The target is a helix-turn-helix transcriptional regulator from Chitinophaga, possibly a single domain of it: MAMDRYLREQISLGKNIRAVRKAAGLTQLDIEVRTGIDRADISKIENGKKNIELYTIVKLAEAMEAELHQFFPKKQSSNKQ

The starting binder is an antibody Fv: VH: QVQLVQSGAEVKKPGSSVKVSCKASGGIFSLYGISWVRQAPGQGLEWMGWIDTFSGTTNYAQKFQGRVIITADESSNTAYMELNSLKSEDTAVYYCAKTAPPPSPFSSGSVTLVNPIWGQGTMVTVSS VL: DIVLTQTPLSLPVSLGDQASISCRSSQSLVNSKGKNMLHWYLQKPGQSPKLLIYKASNRLSGVPDRFSGSGSGTDFTLKISRVEAEDLGVYFCSQTVQVGTATFGAGTKLELK

Backbone model:
Amino acid sequence: MAMDRYLREQISLGKNIRAVRKAAGLTQLDIEVRTGIDRADISKIENGKKNIELYTIVKLAEAMEAELHQFFPKKQSSNKQ
Amino acid sequence: QVQLVQSGAEVKKPGSSVKVSCKASGGIFSLYGISWVRQAPGQGLEWMGWIDTFSGTTNYAQKFQGRVIITADESSNTAYMELNSLKSEDTAVYYCAKTAPPPSPFSSGSVTLVNPIWGQGTMVTVSS
Amino acid sequence: DIVLTQTPLSLPVSLGDQASISCRSSQSLVNSKGKNMLHWYLQKPGQSPKLLIYKASNRLSGVPDRFSGSGSGTDFTLKISRVEAEDLGVYFCSQTVQVGTATFGAGTKLELK
């Protein structure tokens, strides 16, 4: 099953997870230790190469001390001065 | 951030039982396991057992099998460790520790003590 | 059950010394994915243990590079290249190769001469 929307959302989710992890100053090893998810799988997730369940998303958010919405950010206005 | 707060110190007689509580705040209680580890004065760490807080599945160290009962109550975010038939060598500080979450919310245990968040410890003294 | 044997049980040092601590397992600690499920902790007085080394050789964030772990199967070593005052305490090895279990070595007390 390969849907254009699905692939875009998977890649976007992976990029957002990586961004939140890096903003928290955490390595993939830190996330592995906190979640039990192998670093190889964390790398696949962050690169948009793995379908993940809600449970996995929640574990990652808990490990990063992040809210779930940080993985799914709203489009923000860019009209700031 | 998860914090674990344990019940207060206890003085017990040989042959009695003790039940230590471990209340979790922060995080998702059913998302992780709770291990119990003790440390006798001046001695090393001794793992007693573990519970998957979602499924209630337990695993006990062979030394404690038959004497220890580990339970969890999700409604109060509290895990318990009961040790029966106390002896003087059971005098120790008892710790609860949060482990990494299980690989699935429906799997029977599998994740053990790695990078835990520790409770403050509960001193249990067993003397005549 | 798996038994972990640490040597030495006490290791007196001067600051700046190299320290080496051994952990030997009664059974292989290699899991089904070929990883060594042996971990090293430091417990300072009055504190709970902190993880230093994950899966034999992987340092956690914030652990200085003077700490190194090595070994495989049944024989593992923790080395500190230059001991600093904050490194003093009790070092434990721990295994998680058996699902849903853990065991600890007896500990090695790193202390000043």
């Amino acid at each position: 099953m390969a849907m254009d929307r699905y692939l875009r959302e998977q890649i976007s989710l992976g990029k957002n997870i990586r961004a939140v992890r890096k903003a928290a100053g955490l390595t993939q090893l830190d996330i592995e230790v906190r979640t039990g998810i192998d670093r190889a799988d964390i790398s696949k997730i962050e690169n948009g190469k793995k379908n993940i369940e809600l449970y996995t998303i929640v574990k990652l958010a808990e490990a990063m001390e992040a809210e779930l919405h940080q993985f799914f950010p709203k489009k923000q206005s860019s009209n700031k001065q | 951030q998860v914090q674990l707060v344990q019940s207060g110190a206890e003085v017990k007689k040989p042959g009695s039982s003790v039940k230590v509580s471990c209340k979790a705040s922060g995080g998702i209680f059913s998302l992780y396991g709770i291990s119990w580890v003790r440390q006798a004065p001046g001695q090393g760490l001794e793992w007693m057992g573990w519970i998957d807080t979602f499924s209630g599945t337990t695993n006990y160290a062979q030394k404690f099998q038959g004497r220890v009962i580990i339970t969890a109550d999700e409604s109060s975010n509290t895990a318990y460790m009961e040790l029966n038939s106390l002896k003087s060598e059971d005098t120790a500080v008892y710790y609860c520790a949060k482990t990494a979450p299980p690989p699935s919310p429906f799997s029977s245990g599998s994740v053990t003590l790695v990078n835990p968040i520790w409770g403050q410890g509960t001193m249990v003294t067993v003397s005549s | 059950d798996i038994v972990l044997t640490q040597t030495p049980l006490s290791l007196p040092v001067s600051l700046g010394d190299q320290a080496s601590i051994s952990c030997r397992s009664s059974q292989s600690l290699v899991n089904s994915k070929g990883k060594n499920m042996l971990h090293w902790y430091l417990q300072k007085p009055g504190q709970s243990p902190k993880l230093l080394i994950y899966k034999a050789s992987n340092r956690l964030s914030g652990v200085p590079d003077r700490f190194s772990g090595s070994g495989s199967g049944t024989d593992f070593t923790l080395k500190i290249s230059r001991v600093e005052a904050e490194d003093l305490g009790v070092y434990f090895c721990s295994q998680t190769v058996q699902v849903g279990t853990a065991t600890f070595g007896a500990g090695t007390k790193l202390e000043l001469k």

The site spans target residues Thr27 to Arg39 and Glu53 to Glu65, mostly helical stretches that mix nonpolar and charged side chains. Binder residues are marked VH or VL, and unmarked residues belong to the target. Numbering runs sequentially along each chain, following no antibody scheme. All structures and outcomes come from computation, not experiment. Each round modifies the reference, the best design so far.

VH Pro101 rests against Thr35 and Lys59. Which way does predicted binding move with VH P101G?

It stays flat, and the reference stands. The backbones of VH Gly101 and VH Pro102 now hydrogen-bond to Lys59, perhaps offsetting the loss of the ring's packing.

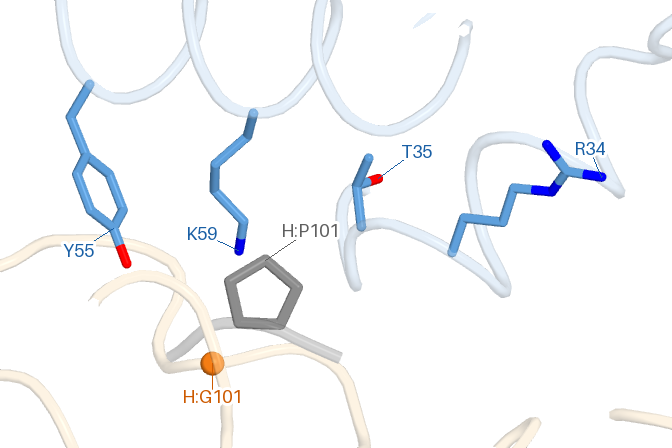
VH P101G, with the old side chain gray, the new residue orange, and target Arg34, Thr35, Tyr55 and Lys59 blue. The close-ups each come from a single predicted structure, whose polar contacts are dashed; only those that persist from model to model count as bonds in the text.

VH Ser104 grazes Tyr55, while VL Ser61 hydrogen-bonds to Asp30 through both backbone and side chain. Is the variant with VH S104N and VL S61N predicted to bind better?

No, it is predicted to be comparable and is set aside. VH Asn104 remains peripheral, and VL Asn61 only brushes Thr27 and Asp30, suggesting that the serine's bonds are dispensable.

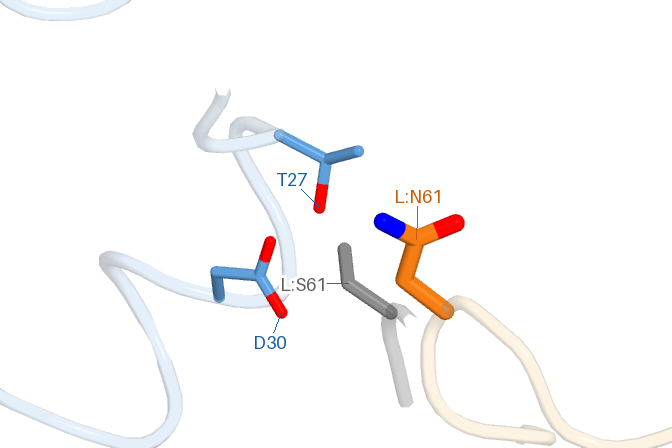
VL S61N beside target Thr27 and Asp30.

VH Gly27 skims Glu62. VL Tyr54, a framework residue, lies against Leu29, Glu32 and Val33 and hydrogen-bonds to Glu32. What do you predict for target engagement with VH G27D and VL Y54S?

Predicted engagement weakens, so neither is kept. VH Asp27 finds no lasting partner, and VL Ser54 scarcely reaches Leu29 and Val33. VH Leu31 also leaves Tyr55 and Glu62, although VH Tyr32 meets Glu62. Losing the aromatic ring is a plausible cause, but the paired replacements leave that open.

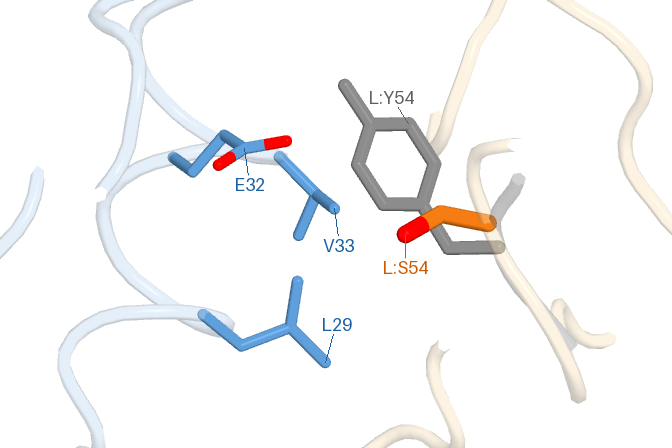
VL Y54S with target Leu29, Glu32 and Val33.

VH Pro101 touches Thr35 and Lys59, whereas VH Phe106 has no settled contact. Say we introduce VH P101G and VH F106R: gain, loss or no real change?

A predicted gain, and this becomes the reference. VH Arg106 forms a salt bridge with Glu53, VH Pro105 also meets Glu53, and VH Pro103 reaches Ile37. The backbone bonds to Lys59 appear again. Since the glycine alone is neutral, the arginine's complementary charge probably supplies the benefit.

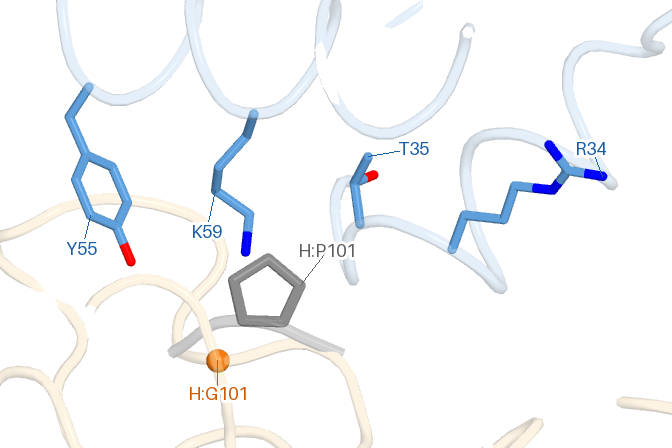
VH P101G among target Arg34, Thr35, Tyr55 and Lys59.

VH Ile28 leans on Glu62, and VL Lys55 forms salt bridges with Glu32 and Asp38. Where does modelled binding go with VH I28A and VL K55P?

Nowhere much, so the reference holds. VH Ala28 makes a backbone hydrogen bond to Glu62, VL Pro55 disengages, and VL Asn58 loses its bond to Arg39. VL Lys35 takes over Asp38, which may cushion these losses.

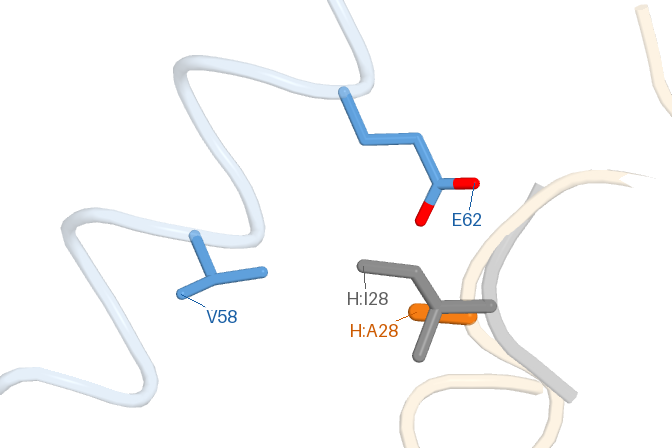
VH I28A near target Val58 and Glu62.

VL Tyr54 covers Leu29, Glu32 and Val33, with a hydrogen bond to Glu32. Is VL Y54K expected to make the better binder?

No, it is predicted to be far worse and is dropped. The complex cannot be modelled reliably, so the new contacts are unknown. Lysine might seem suited to Glu32, but its flexible, charged chain probably cannot replace a broad ring over leucine and valine.

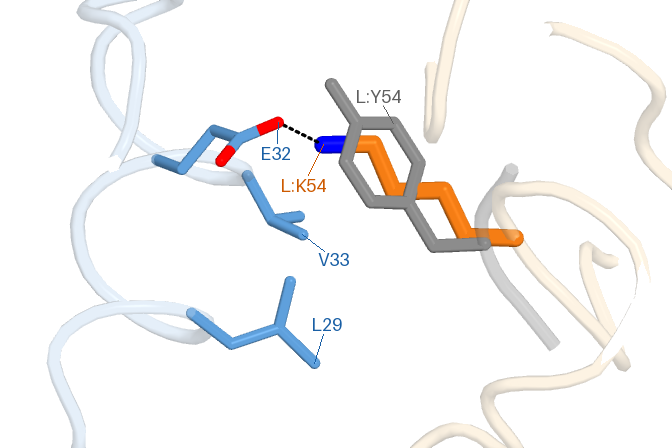
VL Y54K with target Leu29, Glu32 and Val33.

VH Arg106 pairs with Glu53, and VL Ser32 has no regular target partner. What follows for engagement from VH R106F and VL S32D?

Engagement is predicted to fall, and the reference stays. Neither new residue holds the target, the salt bridge disappears, and VH Pro105 leaves Glu53. This supports the value of the arginine, although the added aspartate could also contribute.

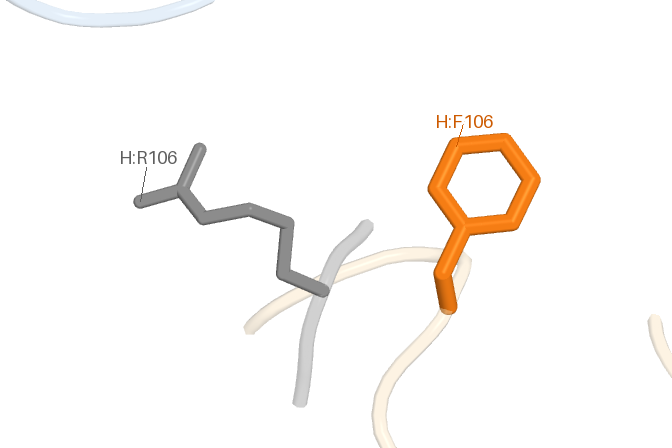
VH R106F, with the old binder overlaid on the new pose and no target residue near enough to draw.

VH Asn115 contacts Val33, while VL Val99 makes no consistent contact. Suppose we build in VH N115S and VL V99P: does binding gain, lose or hold?

It gains in the prediction, and both replacements carry forward. Neither new residue engages the target steadily. VH Pro116 now meets Val33 and the VH Gln1 backbone bonds to Glu65, while VH Pro103, VH Pro105 and VL Leu60 lose some packing. The contacts offer no clear explanation, though altered loop shape is possible.

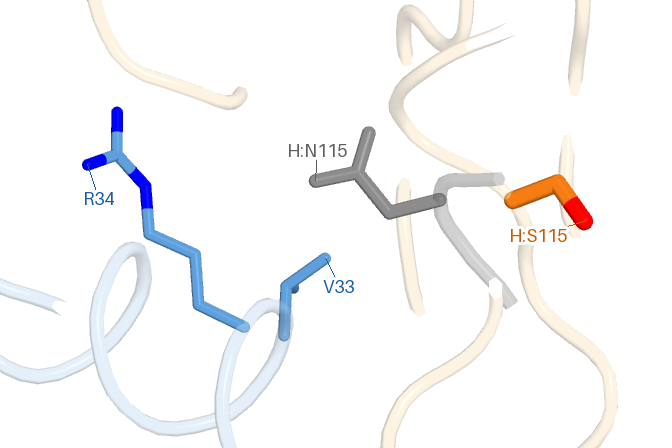
VH N115S beside target Val33 and Arg34.

VH Ile28 meets Glu62 through packing and a backbone bond, and VL Tyr54 still holds Leu29, Glu32 and Val33. In which direction do VH I28V and VL Y54Q move predicted binding?

Sharply downward, and both are discarded. VH Val28 preserves the Glu62 contacts, but VL Gln54 retains only Val33, and VL Leu60 slips off Leu29. With serine and lysine also faring poorly at VL 54, the missing tyrosine is the likely cause.

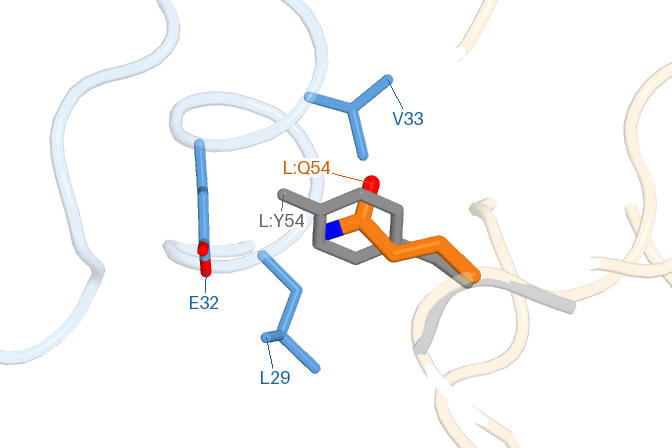
VL Y54Q facing target Leu29, Glu32 and Val33.

The backbone of VH Pro102 hydrogen-bonds to Tyr55 and Lys59. Is the VH P102F variant predicted to be the stronger binder?

No, it is predicted to be much weaker, so proline stays. VH Phe102 presses against Thr35, Lys59 and Glu62 and keeps the Tyr55 bond, but loses the Lys59 bond. VH Leu31 leaves Val58 and Lys59, and VH Ala100 leaves Thr35. The bulky ring seems to make its contacts by displacing its neighbours.

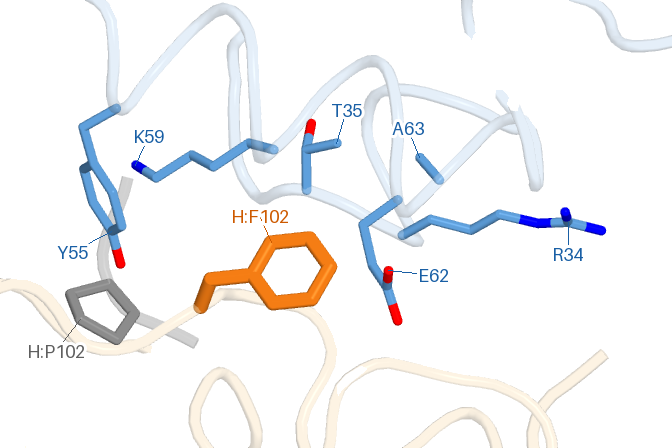
VH P102F, with the old binder overlaid on the new pose, among target Arg34, Thr35, Tyr55, Lys59, Glu62 and Ala63.

VH Pro116 sits against Val33. What consequence do you expect from VH P116F?

Stronger predicted engagement, giving a new reference. VH Phe116 spans both Val33 and Arg34, plausibly because the larger ring can cover the valine and the arginine's hydrocarbon stem. Hydrogen bonds also shift, which may contribute. VH Ser30 bonds to Glu62, VH Tyr32 to that residue's backbone, and the VH Leu31 backbone to Lys59, while VH Ile28 and VH Gly101 lose their backbone bonds.

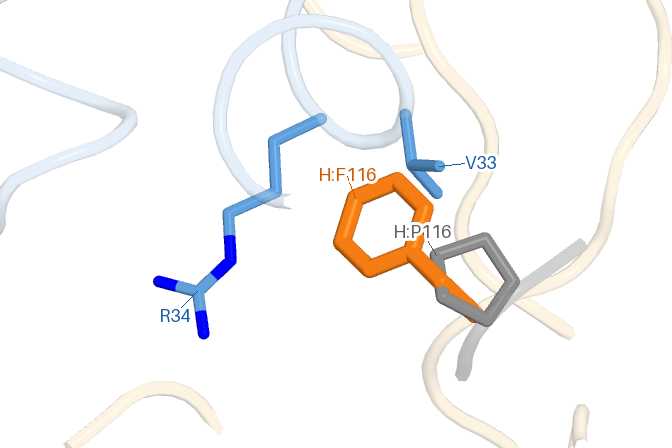
VH P116F with target Val33 and Arg34.

VH Pro102 still bonds through its backbone to Tyr55 and Lys59. Say we make VH P102N: gain, loss or no real change?

No real change is predicted, and the reference remains. VH Asn102 keeps both bonds. VH Phe54 reaches Tyr55, VH Leu31 switches its backbone bond from Lys59 to Glu62, and VH Tyr32 loses its bond. Preserving the backbone contacts at VH 102 appears to matter more than having proline there.

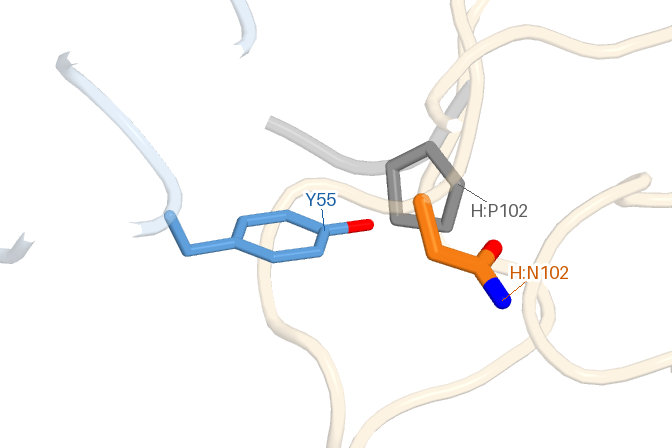
VH P102N beside target Tyr55.

VH Ser30 hydrogen-bonds to Glu62. Which way does computed binding shift with VH S30H?

It stays level, and serine is retained. VH His30 has no stable partner, while VH Phe54 meets Tyr55. The serine's bond may be worth little, or the new packing may compensate.

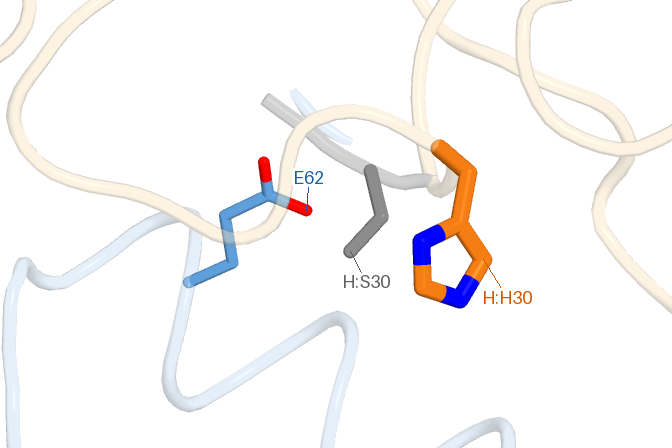
VH S30H near target Glu62.

VH Gly101 lightly contacts Thr35 and Lys59, and VL Lys33 forms a salt bridge with Asp38. Are VH G101P and VL K33Y predicted to improve the binder?

No, predicted binding is similar, and neither is adopted. VH Pro101 rests on Lys59, and VL Tyr33 lets go of Asp38. VH Ile28 moves from Glu62 to Ala66 and Glu67, VH Val2 meets Glu65, and VH Ser30 and VH Leu31 lose hydrogen bonds. Neither the glycine nor this salt bridge looks essential, though opposing effects could cancel.

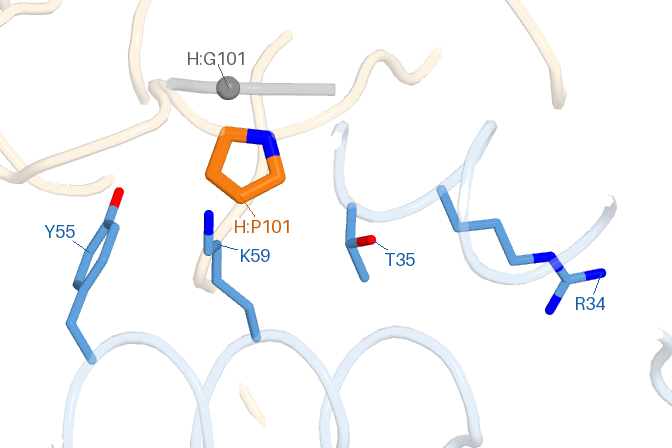
VH G101P among target Arg34, Thr35, Tyr55 and Lys59.

VH Pro103 loosely borders Thr35, Gly36, Ile37, Tyr55 and Lys59, while VL Ser61 hydrogen-bonds to Asp30. How should engagement respond to VH P103Q and VL S61V?

It is predicted to weaken, so the reference is unchanged. VH Gln103 lies against Gly36 and Ile37 and bonds to the Gly36 backbone. VL Val61 meets Asp30 through packing and a backbone bond. Elsewhere, VH Ile28 regains its Glu62 bond as VH Ser30 and VH Leu31 lose their hydrogen bonds. A looser loop or a nonpolar group beside aspartate could be responsible, but the two cannot be separated.

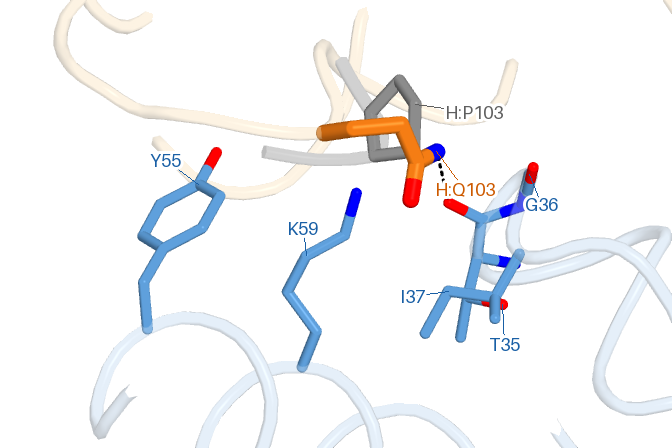
VH P103Q with target Thr35, Gly36, Ile37, Tyr55 and Lys59.

VH Pro102 makes backbone bonds to Tyr55 and Lys59, and VH Phe116 covers Val33 and Arg34. Suppose we introduce VH P102V and VH F116Y: gain, loss or little difference?

Little difference is predicted, and the reference is kept. Both new residues preserve those contacts. VH Phe54 reaches Tyr55, while VH Ile28 and VH Leu31 give up some of their hold. Valine seems compact enough for VH 102, and tyrosine apparently supplies an equivalent ring at VH 116.

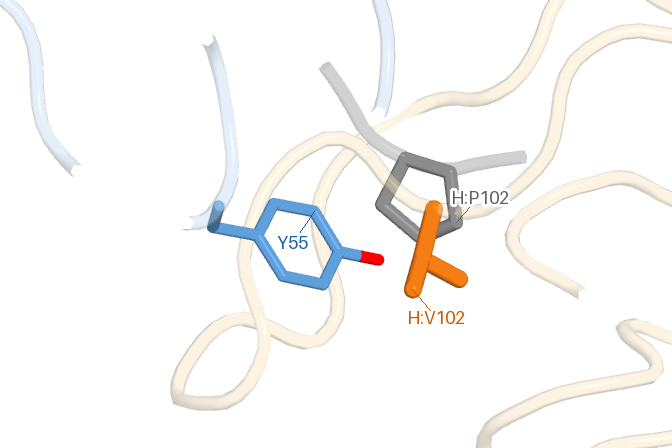
VH P102V beside target Tyr55.

The best design carries VH P101G, F106R, N115S and P116F together with VL V99P. It is predicted to bind far better than the start, with moderate confidence in its modelled interface.

Its sequence is: VH: QVQLVQSGAEVKKPGSSVKVSCKASGGIFSLYGISWVRQAPGQGLEWMGWIDTFSGTTNYAQKFQGRVIITADESSNTAYMELNSLKSEDTAVYYCAKTAGPPSPRSSGSVTLVSFIWGQGTMVTVSS VL: DIVLTQTPLSLPVSLGDQASISCRSSQSLVNSKGKNMLHWYLQKPGQSPKLLIYKASNRLSGVPDRFSGSGSGTDFTLKISRVEAEDLGVYFCSQTVQPGTATFGAGTKLELK

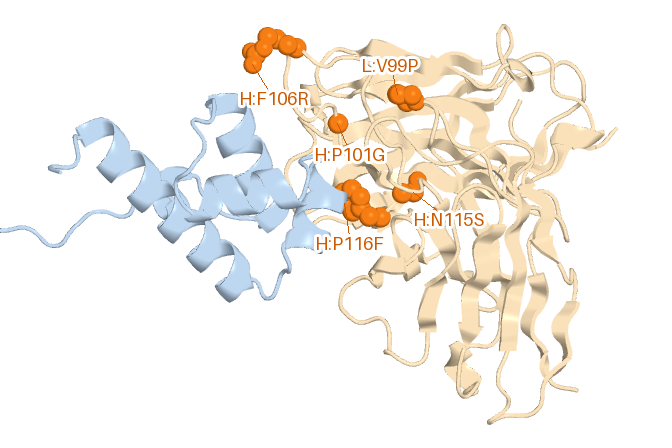
The final complex, with the target pale blue, the binder pale orange and side chains that differ from the start as orange spheres.

The predictions favor aromatic cover around target Val33: tyrosine at VL 54, which also reaches Leu29 and Glu32, and phenylalanine or probably tyrosine at VH 116, which extends to Arg34. They also favor arginine at VH 106 opposite Glu53, and a compact residue at VH 102 whose backbone can bond to Tyr55 and Lys59 while leaving room for VH Leu31. VH Ser115 and VL Pro99 are favored as a pair, for unclear reasons. The polar contacts of VH Ser30, VL Lys33 and VL Lys55 appear more negotiable. The predictions argue against replacing VL Tyr54 with a small or flexible polar residue, placing a bulky ring at VH 102, giving up VH Arg106, or combining VH P103Q with VL S61V.